Client: The target is an NAD(P)-binding protein from Omphalotaceae.

Its sequence is: MSSLKPVLVVAGIGAGGGTGGATAIRAALYNAGHGVWKPFLDITPEDVKIITETNIEGSFAFAHEVLSDFKQNEIDTTNGKRGILIFTGATASIRGNTTTSAFAAGKFALRALSQSLAKEFGKQNIHVAHAIIDGGISTPLSRSRCNNSEWDQNEDIRLSPEAIASSYVYLASQERSAWTWELDLRPAHEKW

The starting minibinder is: MVYLQEEINGDEYPVAIERDGDIVILRITEITPDGEYEYILLTEDDDETLAIVFALAREIVRR

Consultant: Every structure and binding outcome discussed here is computed, not measured.

Client: The first step puts leucine in place of the binder's Glu44 and tyrosine in place of Ala55. Glu44 touches target Ala32 and hydrogen-bonds to the Gly33 backbone, while Ala55 rests against target Pro161 and Glu162. What happens?

Consultant: Computed binding goes down sharply, and no reliable bound arrangement emerges. A lost hydrogen bond or crowding by tyrosine could be responsible, but the effects cannot be separated.

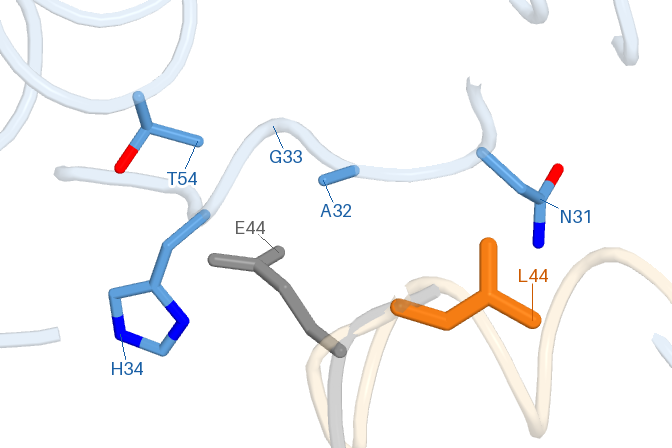
Leucine (orange) in place of binder Glu44 (gray), overlaid on the earlier pose near target Asn31, Ala32 and Gly33 (blue). In every panel, a dashed line is a polar contact in that particular model; the text counts only contacts that most of the models share.

Client: What about isoleucine in place of Glu38? On the binder's third strand, it touches target Thr23 and Ile25 and pairs its backbone with Ala24 and Arg26.

Consultant: Predicted binding is far weaker, with no dependable placement on the target. Isoleucine generally suits strands and offers the same backbone groups, so the problem may be its branched shape or the missing charge.

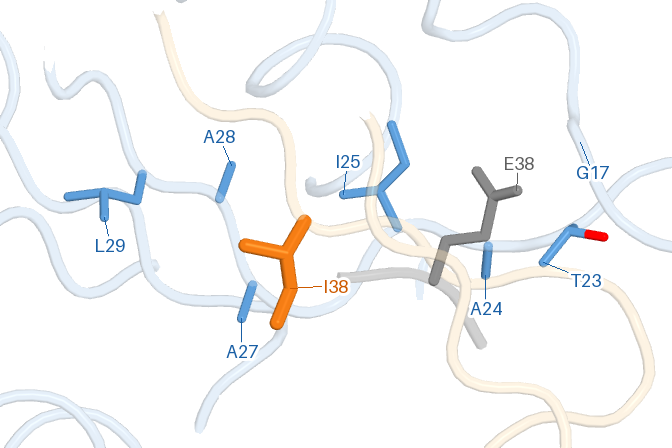
Isoleucine in place of binder Glu38, overlaid on the earlier pose near target Thr23, Ala24 and Ile25.

Client: And valine in place of Ile25, on the binder's second strand against target Val9?

Consultant: Computed binding is about the same. Valine meets target Ala11 instead, apparently trading one small hydrophobic contact for another. The starting design remains the running best.

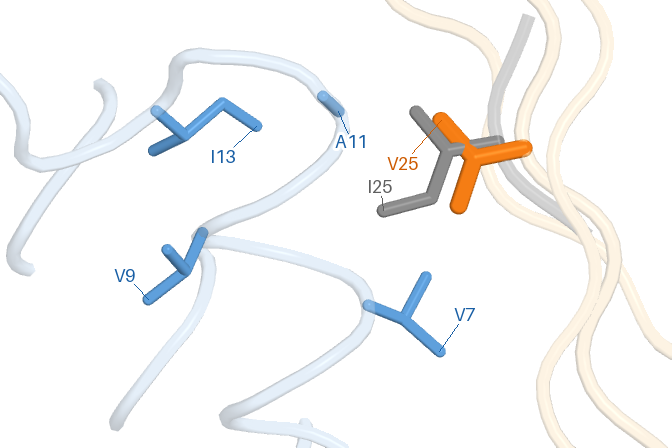
Valine in place of binder Ile25, with target Val9 and Ala11.

Client: In the binder's helix, Asp47 hydrogen-bonds to target Thr139 and touches Leu141. How does glutamate in place of Asp47 fare?

Consultant: It makes little predicted difference and is not kept. The longer side chain preserves those contacts and adds a hydrogen bond to the target's Leu141 backbone, but binder Glu48 loses its bond to target Ile137. Gain and loss may cancel.

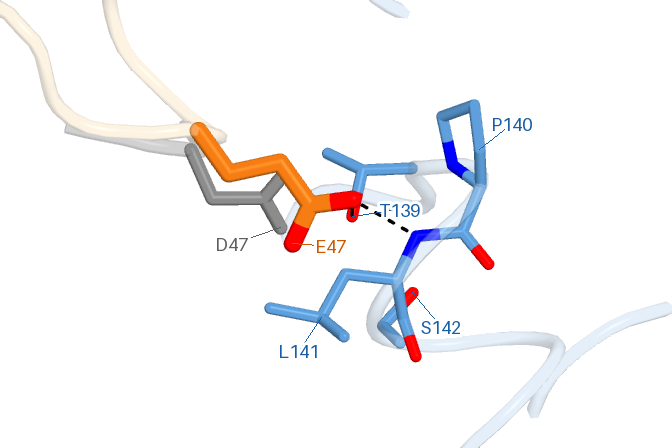
Glutamate in place of binder Asp47, with target Thr139 and Leu141.

Client: Next is isoleucine in place of Leu42, on the binder's third strand. Leu42 pairs its backbone with target Leu29 and Asn31 and lies against Tyr30 and Phe62.

Consultant: This is expected to hurt. The backbone pairing and the contact with target Phe62 survive, but Tyr30 is no longer reached, and binder Ile23 leaves target Val9. New contacts elsewhere, including binder Arg63 with target Val169, do not compensate. Branching nearer the backbone probably fits this aromatic patch less well.

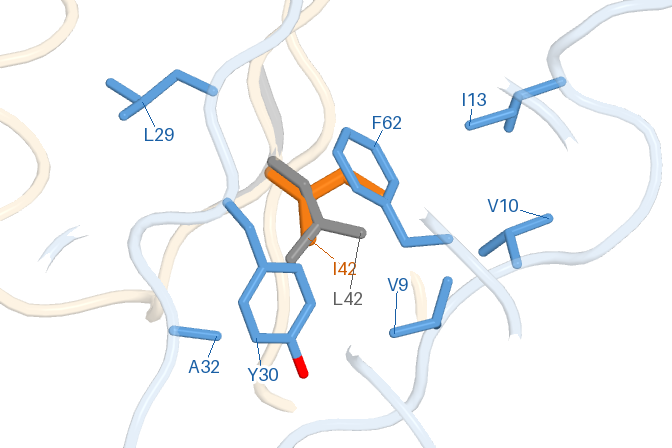
Isoleucine in place of binder Leu42, with target Leu29, Tyr30 and Phe62.

Client: Suppose the binder has leucine in place of both Arg27 and Glu48. They touch target Ile13 and Ile137 respectively, each hydrogen-bonding to its partner's backbone.

Consultant: Computed binding drops steeply, and the complex becomes uncertain. Leucine's side chain can make neither hydrogen bond, a plausible cause, though either change could dominate.

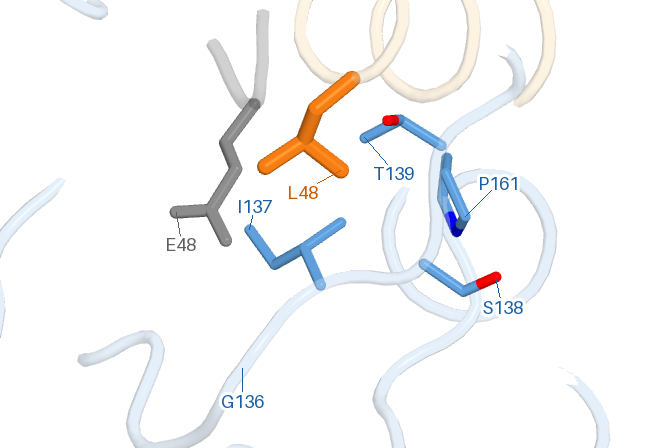
Leucine in place of binder Glu48, overlaid on the earlier pose near target Gly136 and Ile137.

Client: What of phenylalanine in place of Tyr37, with serine in place of Glu44? Binder Tyr37 lies against target Ala24 and Arg26, and Glu44 meets target Ala32 and Gly33.

Consultant: The pair is predicted to improve binding and becomes the running best. Phenylalanine keeps the ring's contacts, and serine still touches target Ala32 and bonds to the Gly33 backbone. Binder Glu30 gains a salt bridge with target Arg26, and binder Thr43 settles against target Asn31. These additions may explain the gain, which neither change can claim alone.

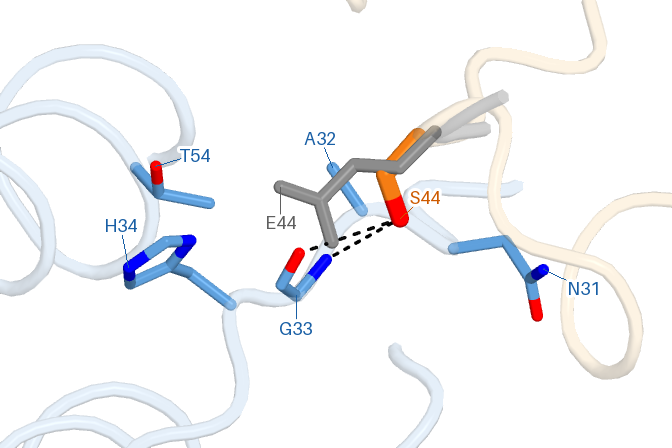
Serine in place of binder Glu44, with target Asn31, Ala32 and Gly33.

Client: From that design, the next step puts phenylalanine in place of Leu56, a binder helix residue touching target Ala165 and Tyr168.

Consultant: Predicted binding holds level, so leucine stays. The ring keeps target Tyr168, gives up Ala165 and reaches Leu29 and Val169. This surface seems to accept either hydrophobic shape.

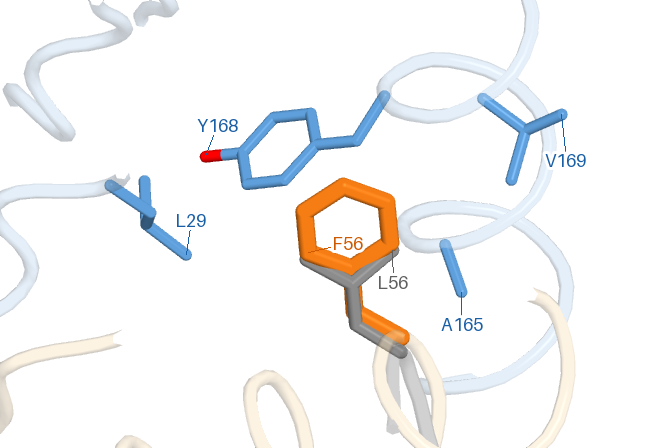
Phenylalanine in place of binder Leu56, with target Leu29, Ala165, Tyr168 and Val169.

Client: How about leucine in place of Ile23 and isoleucine in place of Leu41? Binder Ile23 contacts target Pro6 and Val9, while binder Leu41 only grazes target Leu29.

Consultant: Computed binding goes down. Leu23 keeps the same partners and Ile41 sits more firmly against target Leu29. However, binder Glu30 loses its salt bridge, and binder Glu36 loses its hydrogen bonds to target Thr23 and Ala24. Loosening that end of the strand may outweigh the gains farther along.

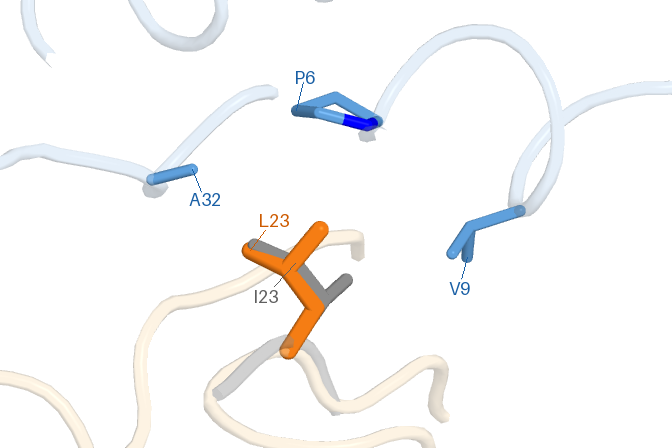
Leucine in place of binder Ile23, with target Pro6 and Val9.

Client: And lysine in place of Leu42, the binder residue against target Tyr30 and Phe62?

Consultant: That is predicted to impair binding severely. Backbone pairing persists, but lysine touches target Leu8, Val9 and Phe62 and misses Tyr30. Binder Asp20, Ile23 and Ile25 all lose target Val9. A charge probably disturbs this hydrophobic cluster, and since isoleucine also falls short, leucine's shape seems to matter too.

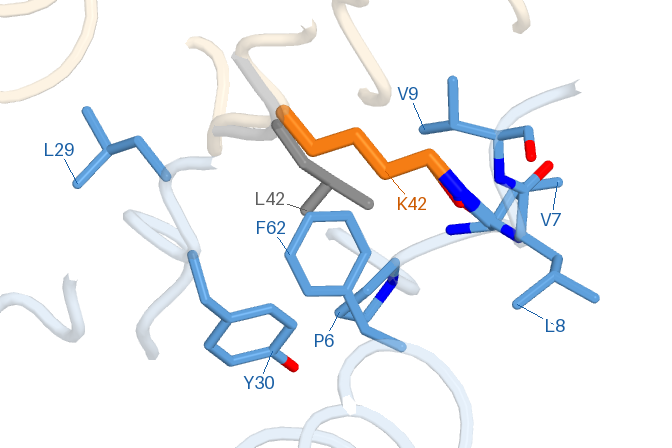
Lysine in place of binder Leu42, with target Leu8, Val9, Tyr30 and Phe62.

Client: Another step combines glutamine in place of binder Ile25, which touches target Val9, with lysine in place of binder Glu38, which touches target Thr23 and pairs with Ala24 and Arg26.

Consultant: Predicted binding is much weaker, and the binder finds no convincing position. Reversing the charge at 38 or making position 25 polar could each contribute.

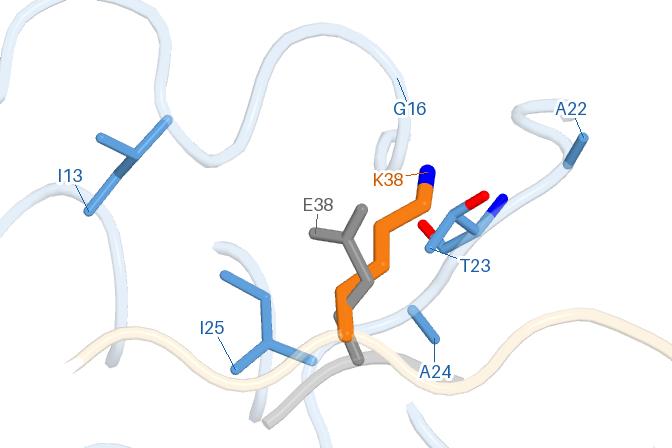
Lysine in place of binder Glu38, overlaid on the earlier pose near target Thr23, Ala24 and Ile25.

Client: What if the binder has phenylalanine in place of both Glu36 and Ser44? The first hydrogen-bonds to target Thr23 and pairs with Ala24; the second touches target Ala32 and bonds to Gly33.

Consultant: Computed binding falls a long way, leaving no trustworthy complex. Both changes remove side-chain hydrogen bonds, and the rings may be too bulky, but their separate effects are unknown.

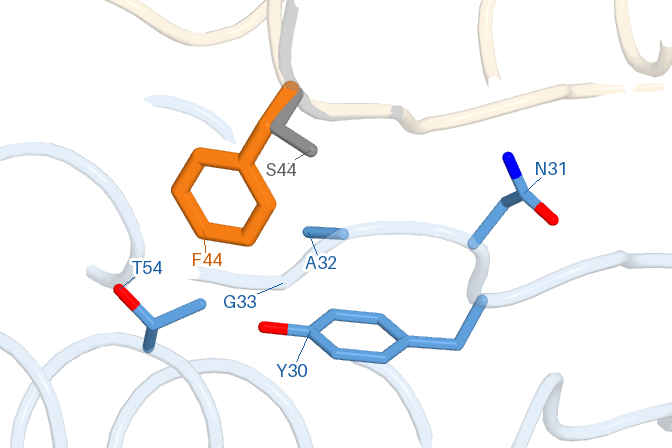
Phenylalanine in place of binder Ser44, overlaid on the earlier pose near target Asn31, Ala32 and Gly33.

Client: Binder Glu30, on the second strand, forms the salt bridge with target Arg26. What does leucine in place of Glu30 do?

Consultant: It is expected to hurt greatly. Leucine finds no lasting partner on the target, and binder Asp20, Ile23 and Ile25 come away from target Val9. The charge pair may help position the whole sheet.

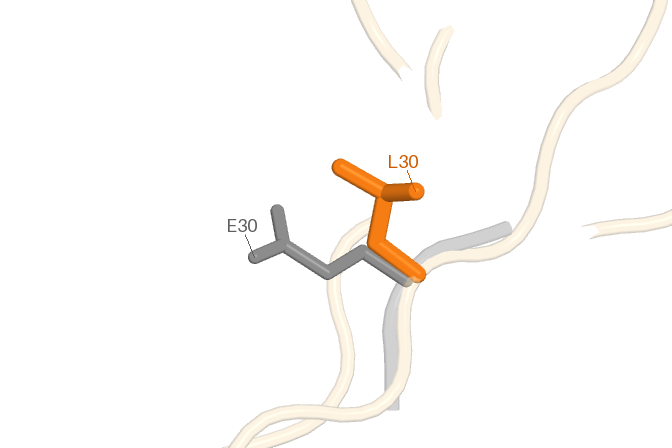
Leucine in place of binder Glu30, with the old binder overlaid on the new pose and no target residue close enough to draw.

Client: Then consider glutamate in place of Asp20 and tyrosine in place of Glu38. Binder Asp20 touches target Val9, and binder Glu38 runs alongside target Thr23, Ala24 and Arg26.

Consultant: Predicted binding is far weaker, with no reliable contacts to interpret. That fits a preference for glutamate at 38, although only the earlier isoleucine change isolates that position.

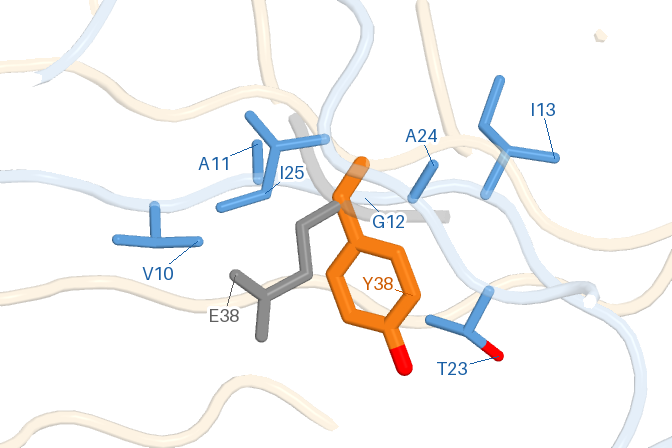
Tyrosine in place of binder Glu38, with target Ile13, Thr23, Ala24 and Ile25.

Client: What follows from aspartate in place of Thr49, a binder helix residue whose backbone hydrogen-bonds to target Asn31?

Consultant: Computed binding goes up, and Asp49 joins Phe37 and Ser44 in the running best. The backbone bond remains. Binder Glu38 regains target Ile25, while Phe37 and Ser44 lose touch with target Ala24 and Ala32 respectively. These contacts do not clearly explain the gain. Aspartate often stabilizes the start of a helix, which might apply here.

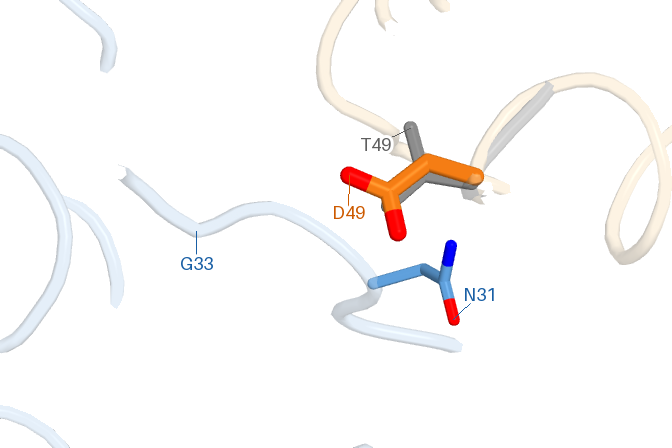
Aspartate in place of binder Thr49, with target Asn31 and Gly33.

Client: In the same helix, how about alanine in place of Val53 and lysine in place of Glu59? The old residues touch target Asn31 and Val169 respectively.

Consultant: Predicted binding is essentially unchanged, and neither is kept. Lysine retains target Val169, reaches Glu162 and Ala165, and hydrogen-bonds to Ser166. Alanine hardly reaches target Asn31, however, and binder Glu48 loses its bond to target Ile137, so the effects may offset each other.

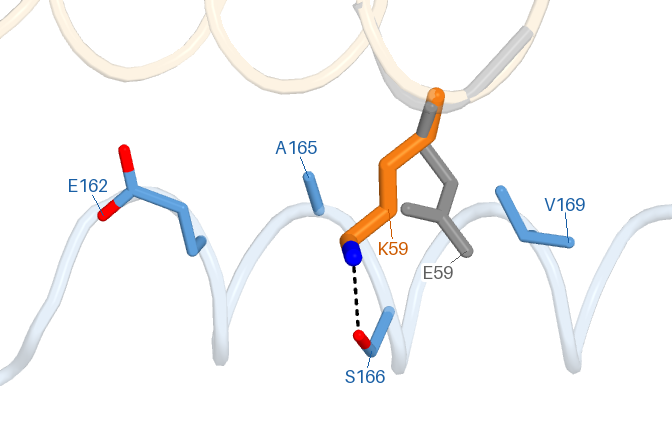
Lysine in place of binder Glu59, with target Glu162, Ala165, Ser166 and Val169.

Client: And phenylalanine in place of Tyr3, with arginine in place of Leu41? Tyr3, in a binder loop, rests on target Pro140, and binder Leu41 just brushes target Leu29.

Consultant: Together they are predicted to impair binding heavily, and no well-defined complex forms. A long, charged arginine may suit its hydrophobic surroundings poorly, though the missing tyrosine hydroxyl could also matter.

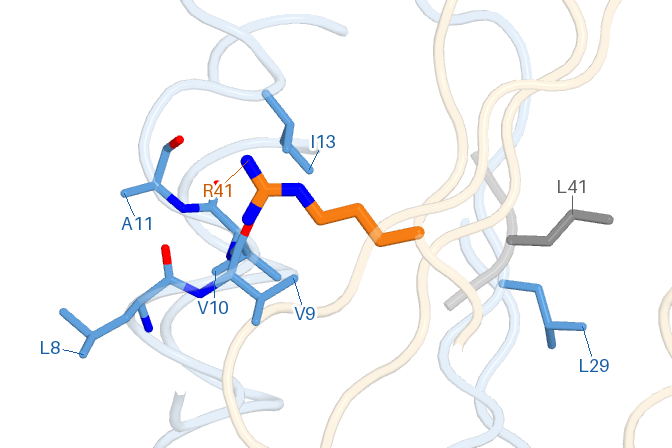
Arginine in place of binder Leu41, overlaid on the earlier pose near target Val9, Val10 and Leu29.

Client: What about threonine in place of Ala16, which sits on the binder's first strand without consistently touching the target?

Consultant: Computed binding stays about level. Threonine makes no stable contact either, probably because this position lies outside the interface, and alanine stays.

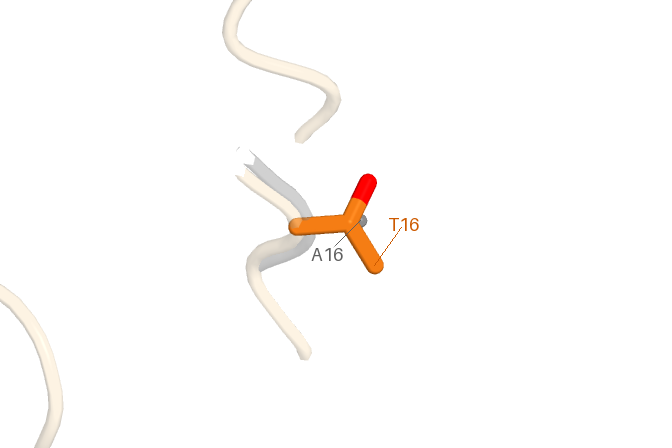
Threonine in place of binder Ala16, with no target residue close enough to draw.

Client: Which design comes out best overall?

Consultant: The one with phenylalanine in place of Tyr37, serine in place of Glu44 and aspartate in place of Thr49. Its predicted binding is far stronger than the starting design's, and its interface is modelled with confidence.

Its sequence is: MVYLQEEINGDEYPVAIERDGDIVILRITEITPDGEFEYILLTSDDDEDLAIVFALAREIVRR

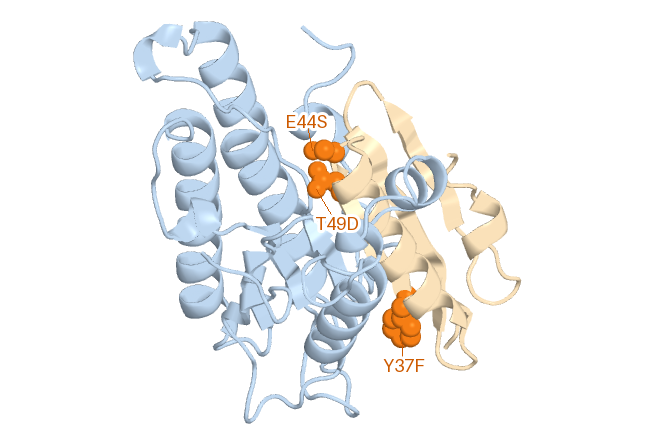
The whole final complex, with the target pale blue, the binder pale orange and the side chains that differ from the start as orange spheres.

Client: So what does this target want from a binder?

Consultant: The predictions favor a binder strand, residues 36 to 42, that pairs backbone to backbone with the target from Ala24 to Asn31. Along it they favor glutamate at 38 and leucine at 42, the latter against target Tyr30 and Phe62. Binder Glu30 supplies a negative charge for target Arg26. Single changes support each of these choices. Phenylalanine at 37 and a small hydrogen-bonding serine at 44 are favored as a pair, and hydrophobic binder residues at 23 and 25 cover target Pro6 and Val9.

On the binder's helix, aspartate is favored at 49. Acidic residues at 47 and 48 hydrogen-bond to target Thr139 and Ile137, while nonpolar residues at 51, 52, 55 and 56 cover a target surface including Pro161, Ile164, Ala165 and Tyr168. Conservative changes at binder positions 25, 47 and 56 are tolerated without predicted benefit.

The predictions argue against isoleucine at binder position 38, isoleucine or lysine at 42, and losing the charge at 30. More tentatively, since the evidence comes from paired changes, they disfavor large hydrophobic groups where side chains hydrogen-bond at 27, 36, 44 and 48, as well as arginine at 41 and tyrosine at 55.